A lone aspartate stands out on the largely hydrophobic site considered here, part of a Tetratrico peptide repeat group 5 domain-containing protein from Bacillales. The binder is a nanobody, numbered sequentially along its chain rather than by antibody convention. Every structure and outcome below is a computed prediction, with no assay behind it.

Target: MNTKSNFRERLNKAIALREDGRAKQDMAILKEARDLLLNMSKDHPDNAEINYQIGIAYDNSGLNNKAIPYYVKSIDQGLSGSDLQRCLFGLKACSAPLSIRIFACGGFST

Starting binder, the first running best: QVQLVESGGGLVQAGGSLRLSCAASGSTGPPLIMGWYRQAPGKQRELVAAIDVLGNTEYADSVKGRFTLSRDNAKNTVYLQMNSLKPEDTAVYYCNVKRGRYYWGQGTQVTVSS

Predicted starting complex, target first:
Amino acid sequence: MNTKSNFRERLNKAIALREDGRAKQDMAILKEARDLLLNMSKDHPDNAEINYQIGIAYDNSGLNNKAIPYYVKSIDQGLSGSDLQRCLFGLKACSAPLSIRIFACGGFST
Amino acid sequence: QVQLVESGGGLVQAGGSLRLSCAASGSTGPPLIMGWYRQAPGKQRELVAAIDVLGNTEYADSVKGRFTLSRDNAKNTVYLQMNSLKPEDTAVYYCNVKRGRYYWGQGTQVTVSS
């Protein structure tokens, strides 16, 4: 079995489960989808799409504070295209706090 | 990786204006943060202004009301409009960008004469 095929199949399954949980407003289903995505992130730690989907899963559960860092990480990892546009919209909807002070510590000399 | 191209510095009289630009080439998507730092002779490098991917801004107290930061995510470019310039604004201005790691420009000199 092609490893890329298994990755896409696992991700599509997790996304479909998340969408089902959202449609039913079922927090247990949303948690199950989120747990699948978190497990995938262990195998693919630098994957922007997985972090984006984790953010959506938290957002769908009304856990906006937990969604924000995943949205931010996905953008910083190079999320692009329509996923980026949806991610930016989600961040605006979460009223994401200004993060610049944290970034000021991350590489500037004094 | 990301390469920064700065422009717009120069010599200007007090009360004048300059517009700095910094384009981030080689970035797949918009950088998470773009901004400007400055360093005057004998002083530590300090934040001037920064803007995140959503358009939220932060300014040093010394420049609030005089400087305006904006970005164009389609061009991965940040702009610093500097109005009502003072001799105290004289410094080398460095573009700074976060895209995974931090990237720094080579710096552009801004000199404000009395």

How does L32R+Y102N compare with the start? Binder L32, in CDR1, rests on target V72, D76 and F103. Y102, in CDR3, lies against target F103 and F108 and hydrogen-bonds to the F103 backbone.

Result: It probably underperforms badly, and no reliable pose emerges. Both swaps remove hydrophobic surface, so either could be responsible.

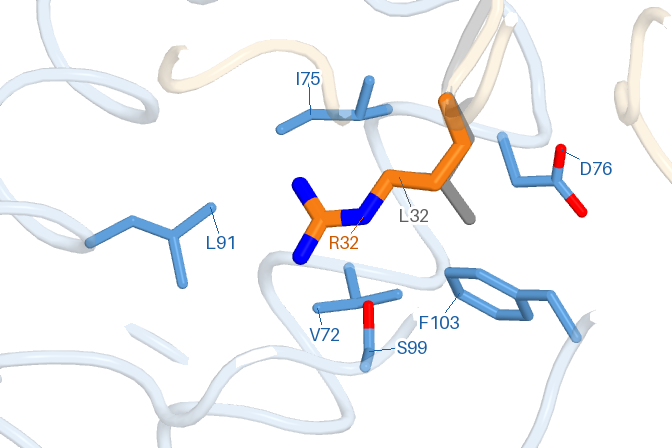
L32R laid onto the earlier pose near target V72, D76 and F103, with the old side chain gray, the new orange and target residues blue. Only one of the repeated predictions is pictured each time, with dashes for its possible hydrogen bonds; only those that persist from model to model count as bonds in the text.

Should K98R bind worse than the running best? This CDR3 lysine forms a salt bridge with target D76 and touches F103.

Result: No, it should bind about the same, and it is not kept. Arginine leaves F103 but lies against D76 and retains the bridge, suggesting either positive side chain serves.

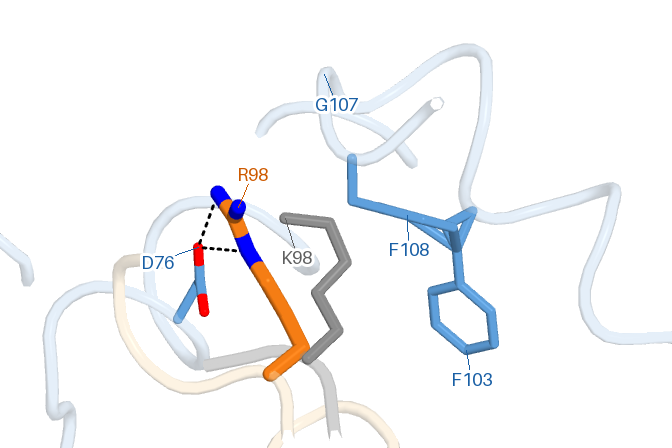
K98R with target D76, F103 and F108.

Is there any benefit from D52E? This CDR2 aspartate only grazes target L98 and I100.

Result: Yes, a predicted benefit, making this the running best. Glutamate rests on target I100 and F103, plausibly because it reaches one carbon farther. The pose shifts, bringing binder I33 onto target A104, and binder L47 and A50 onto target F108.

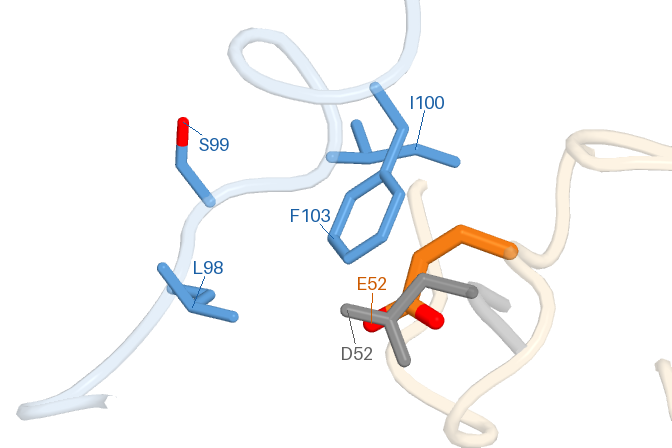
D52E with target L98, I100 and F103.

Is I51L+R99K at least as good as the running best? I51, in CDR2, brushes target I100, and R99, in CDR3, brushes target D76 and G78.

Result: No, it is predicted to fall far short. Both replacements remain marginal at the interface, and binder L54 loses target F103. These small changes hardly explain so large a drop.

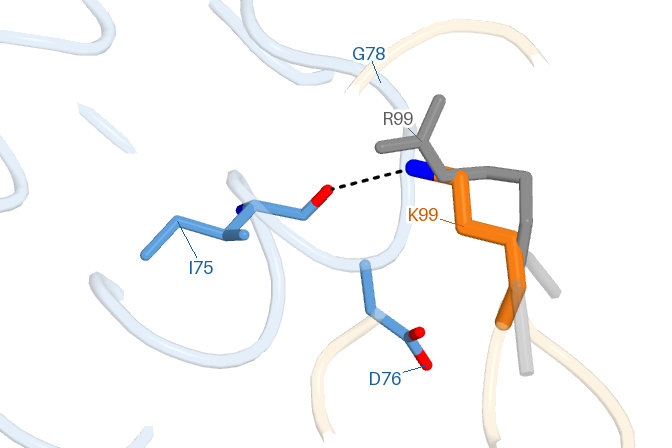
R99K with target I75, D76 and G78.

Does L54D make the binder stick better? This CDR2 leucine nestles against target L88, L91, K92 and F103.

Result: No, predicted binding is much worse, with no dependable pose. Despite the nearby target lysine, a charge seems a poor substitute for leucine in this greasy patch.

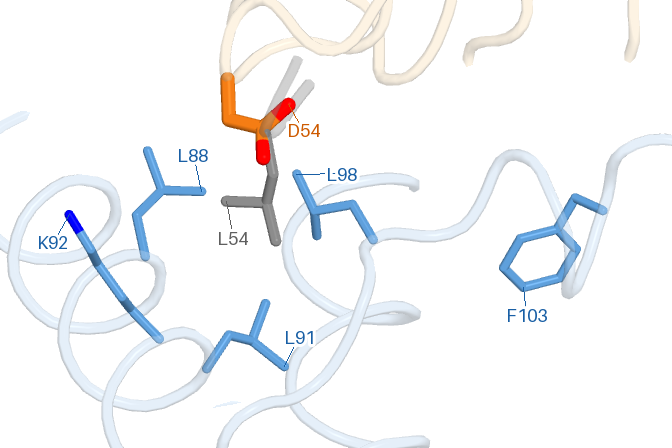
L54D with target L88, L91, K92 and F103.

Can L32K out-bind the running best? Binder L32 now touches target V72, I75, D76 and F103.

Result: No, it is expected to fall far short, and the model cannot place it confidently. Lysine might pair with D76, but burying its charge among hydrophobic neighbours probably costs more.

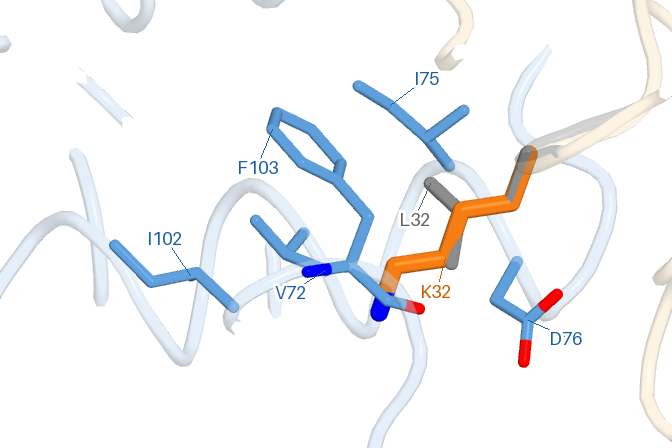
L32K laid onto the earlier pose near target V72, I75, D76 and F103.

How does A50Y affect the binder? This small CDR2 residue touches target F108.

Result: It probably matches the running best, which stays. Tyrosine merely skims target F103, while binder L32, L47 and L54 lose target I75, F108 and F103, respectively. The ring seems tolerated without adding useful packing.

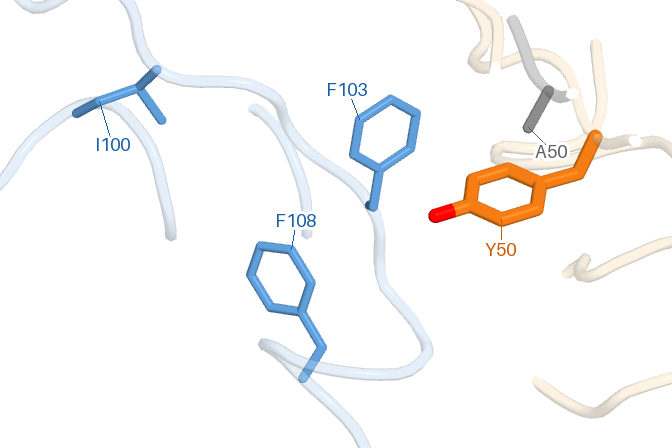
A50Y with target I100, F103 and F108.

Should L54K bind worse? Again, the binder leucine sits against target L88, L91, K92 and F103.

Result: Yes, it should bind far worse, and no convincing pose appears. Since both charges fare poorly here, the likely requirement is hydrophobic packing.

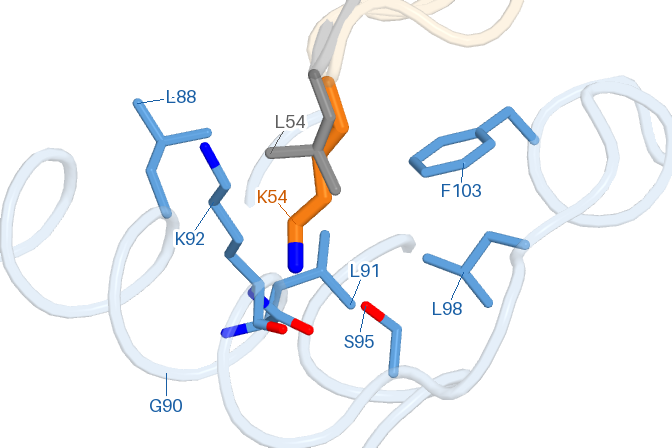
L54K laid onto the earlier pose near target L88, L91, K92 and F103.

Does L32F+A50R bring any benefit? Binder L32 covers target V72, I75, D76 and F103, and A50 meets target F108.

Result: None; it is a large predicted liability. The pose shifts, with F32 on target V72, D76 and I102 but off I75 and F103, and R50 on F103. Added bulk may displace the binder, though neither swap can be singled out.

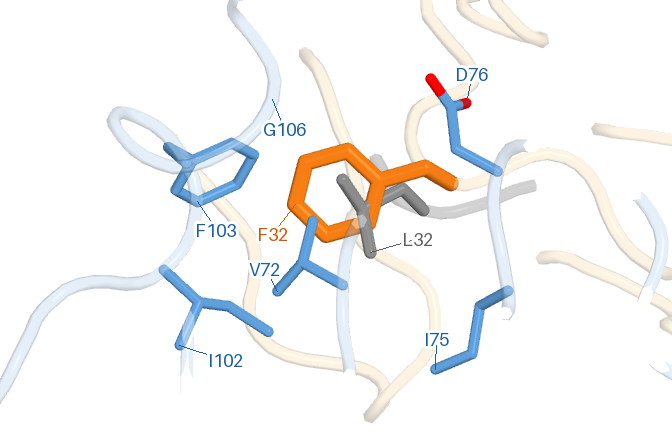
L32F with target V72, I75, D76 and I102.

Does E52D+Y102L clear the bar set by the running best? Binder E52 rests on target I100 and F103, while Y102 now touches target G107 and hydrogen-bonds to its backbone.

Result: No, the prediction falls short. D52 settles on target L98, and L102 makes no lasting contact. Undoing the earlier gain at 52 could suffice to explain this, so the cost of losing tyrosine is unclear.

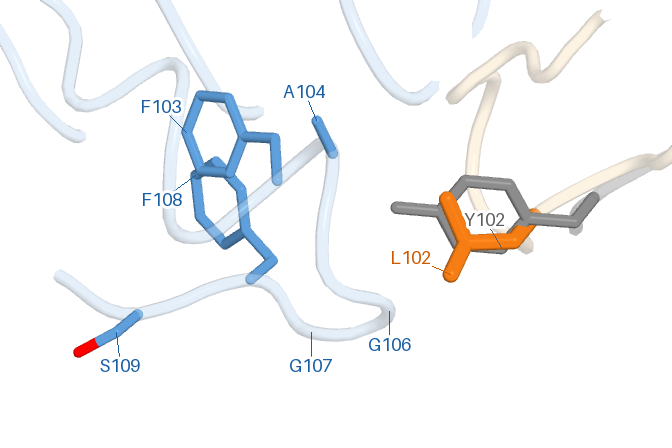
Y102L with target F103, G107 and F108.

Does E58K help the binder stick? This CDR2 glutamate touches target I100 and F108 and forms a salt bridge with R101.

Result: Yes, predicted binding improves, and it becomes the running best. K58 lies against target F103, as does binder A50, and binder E52 takes over the bridge to R101. Binder L32 trades target F103 for I102. Lysine's long chain may suit the aromatic ring, though the wider rearrangement could matter as much.

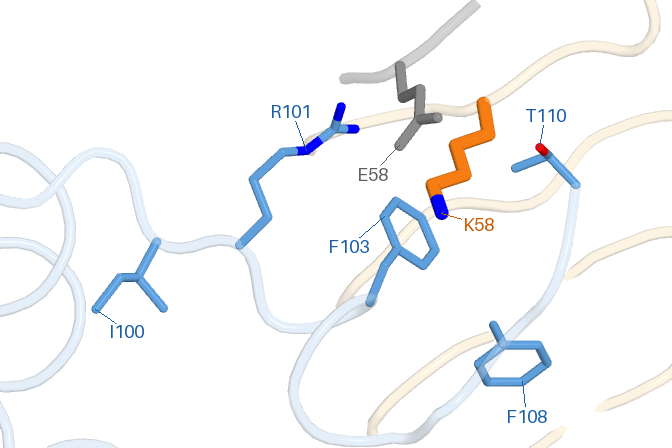
E58K with target I100, R101, F103 and F108.

Can P30V+K98R out-bind the running best? P30, in CDR1, touches target L84, and binder K98 holds the salt bridge to target D76.

Result: Yes, by prediction it can, and both swaps carry forward. V30 keeps L84, and R98 keeps the bridge while adding target F108. Binder L32 also reaches F108, and binder T28 hydrogen-bonds to the target G78 backbone, although binder E52 loses its bridge. Removing proline may free CDR1, but K98R was neutral only in an earlier design, so credit stays with the pair.

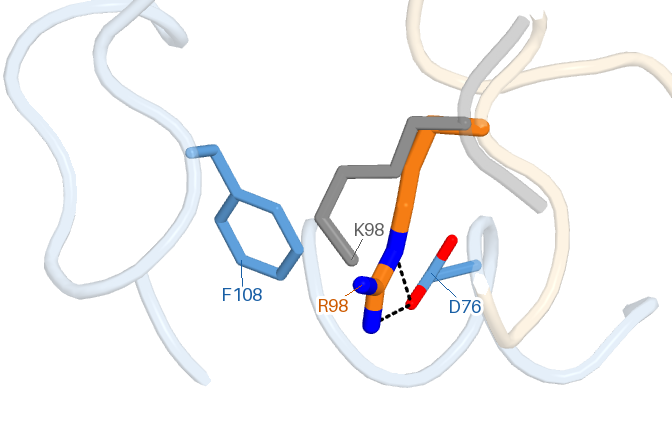
K98R with target D76 and F108.

How does L32N compare with the running best? The binder leucine now spans target V72, I75, D76, I102 and F108.

Result: It probably underperforms. Asparagine hydrogen-bonds to D76 and the V72 backbone and still touches I75 and F108, but loses I102. The new bonds apparently do not repay the lost hydrophobic packing.

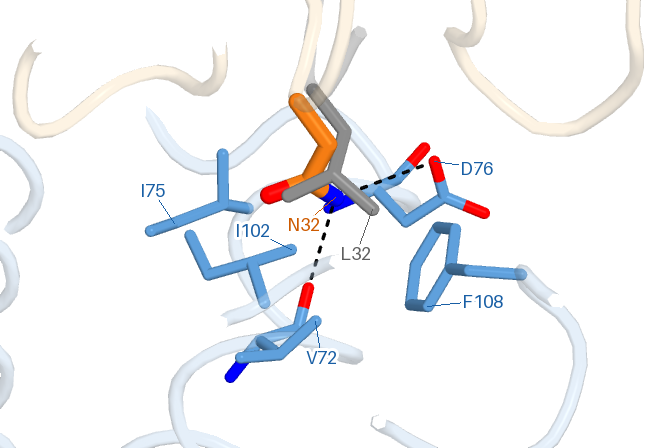
L32N with target V72, I75, D76, I102 and F108.

Should L32Y+K58E bind worse? Binder L32 fills that same patch, and K58 leans on target F103.

Result: Yes, it should bind far worse. In a shifted pose, Y32 touches target V72, I102 and F103, E58 regains target I100 and the R101 bridge, and binder I33 loses target F103 and F108. The ring may fit poorly, but the reversal at 58 shares the suspicion.

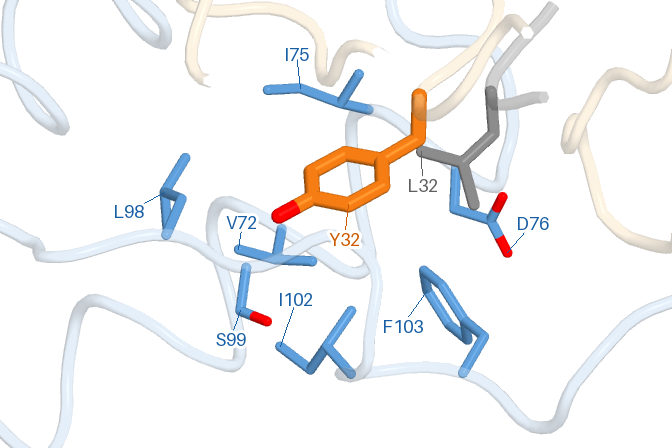
L32Y with target V72, I102 and F103.

Is anything gained from T57L? This CDR2 threonine hydrogen-bonds through its backbone to target R101.

Result: Neither benefit nor harm is predicted, so threonine stays. Leucine makes the same backbone bond, which probably explains the indifference.

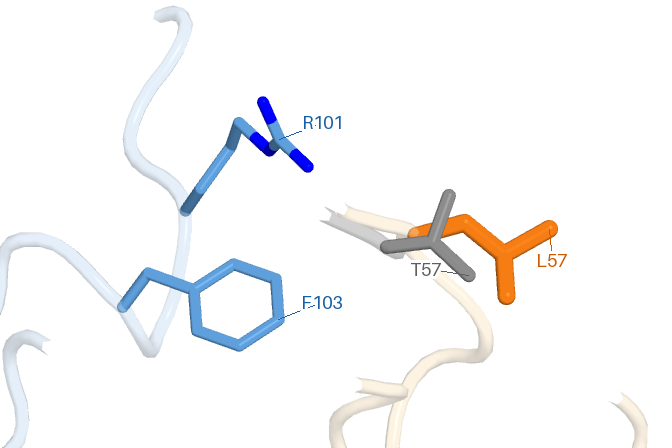
T57L with target R101 and F103.

Is I33L+R99S at least the equal of the running best? I33, in CDR1, touches target F103 and F108. Binder R99 now hydrogen-bonds to the target D76 backbone and lies against G78.

Result: No, it is expected to fall short. L33 keeps both phenylalanines, whereas S99 hardly reaches D76. The lost arginine contacts are a plausible cause, though neither swap is tested alone.

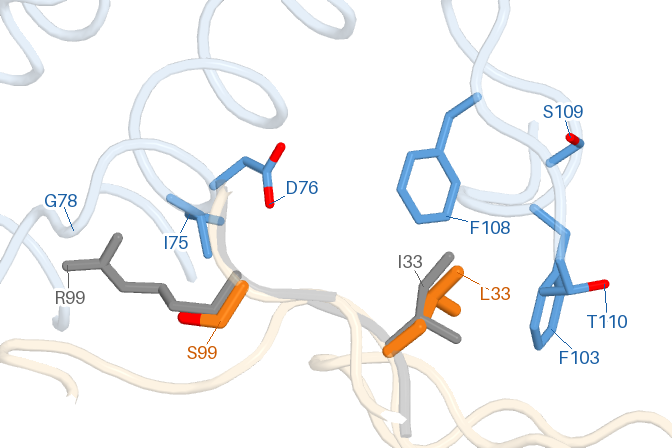
I33L+R99S with target D76, G78, F103 and F108.

Does G100I make the binder stick better? This CDR3 glycine hydrogen-bonds through its backbone to both the backbone and side chain of target D76.

Result: No, predicted binding is much worse. The bonds persist, so the contacts offer no explanation. Perhaps the loop needs a conformation that glycine adopts easily and branched isoleucine does not.

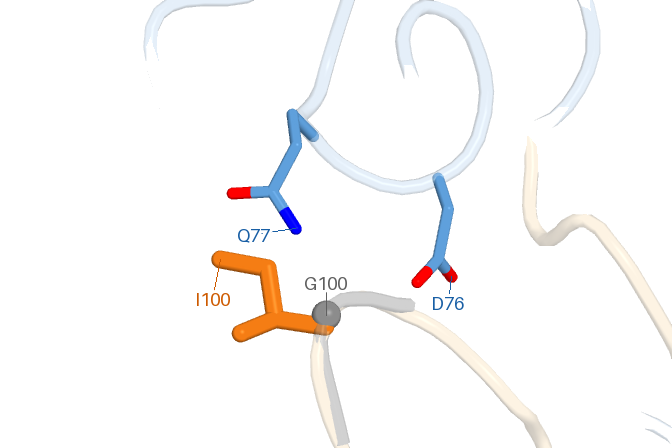
G100I with target D76 and Q77.

The best design overall carries P30V+D52E+E58K+K98R. It is predicted to bind far better than the start, with a confidently modelled interface.

Final binder: QVQLVESGGGLVQAGGSLRLSCAASGSTGVPLIMGWYRQAPGKQRELVAAIEVLGNTKYADSVKGRFTLSRDNAKNTVYLQMNSLKPEDTAVYYCNVRRGRYYWGQGTQVTVSS

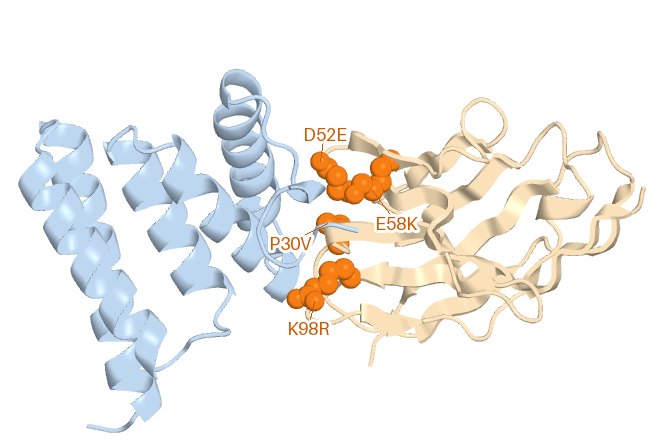
The final complex, with the target pale blue, the binder pale orange and side chains that differ from the start as orange spheres.

What, then, does this target want? The predictions favor leucine at binder 32, against target V72, I75, I102 and F108, and at binder 54, against target L91 and K92. Around target D76, they favor a positive side chain at binder 98, glycine at 100 and, less certainly, arginine at 99. Target F103 is covered by binder I33, A50, E52 and K58, with glutamate preferred to aspartate at 52 and lysine to glutamate at 58. Binder V30, favored together with R98, covers target L84, while positions 50 and 57 each tolerate a larger side chain without gain.

The predictions argue against charge at binder 54, lysine or asparagine at 32, and isoleucine at 100. Aromatic rings at 32 also look unpromising, though they are tried only alongside other swaps. At this site, an added hydrogen bond or salt bridge is not expected to make up for lost hydrophobic fit.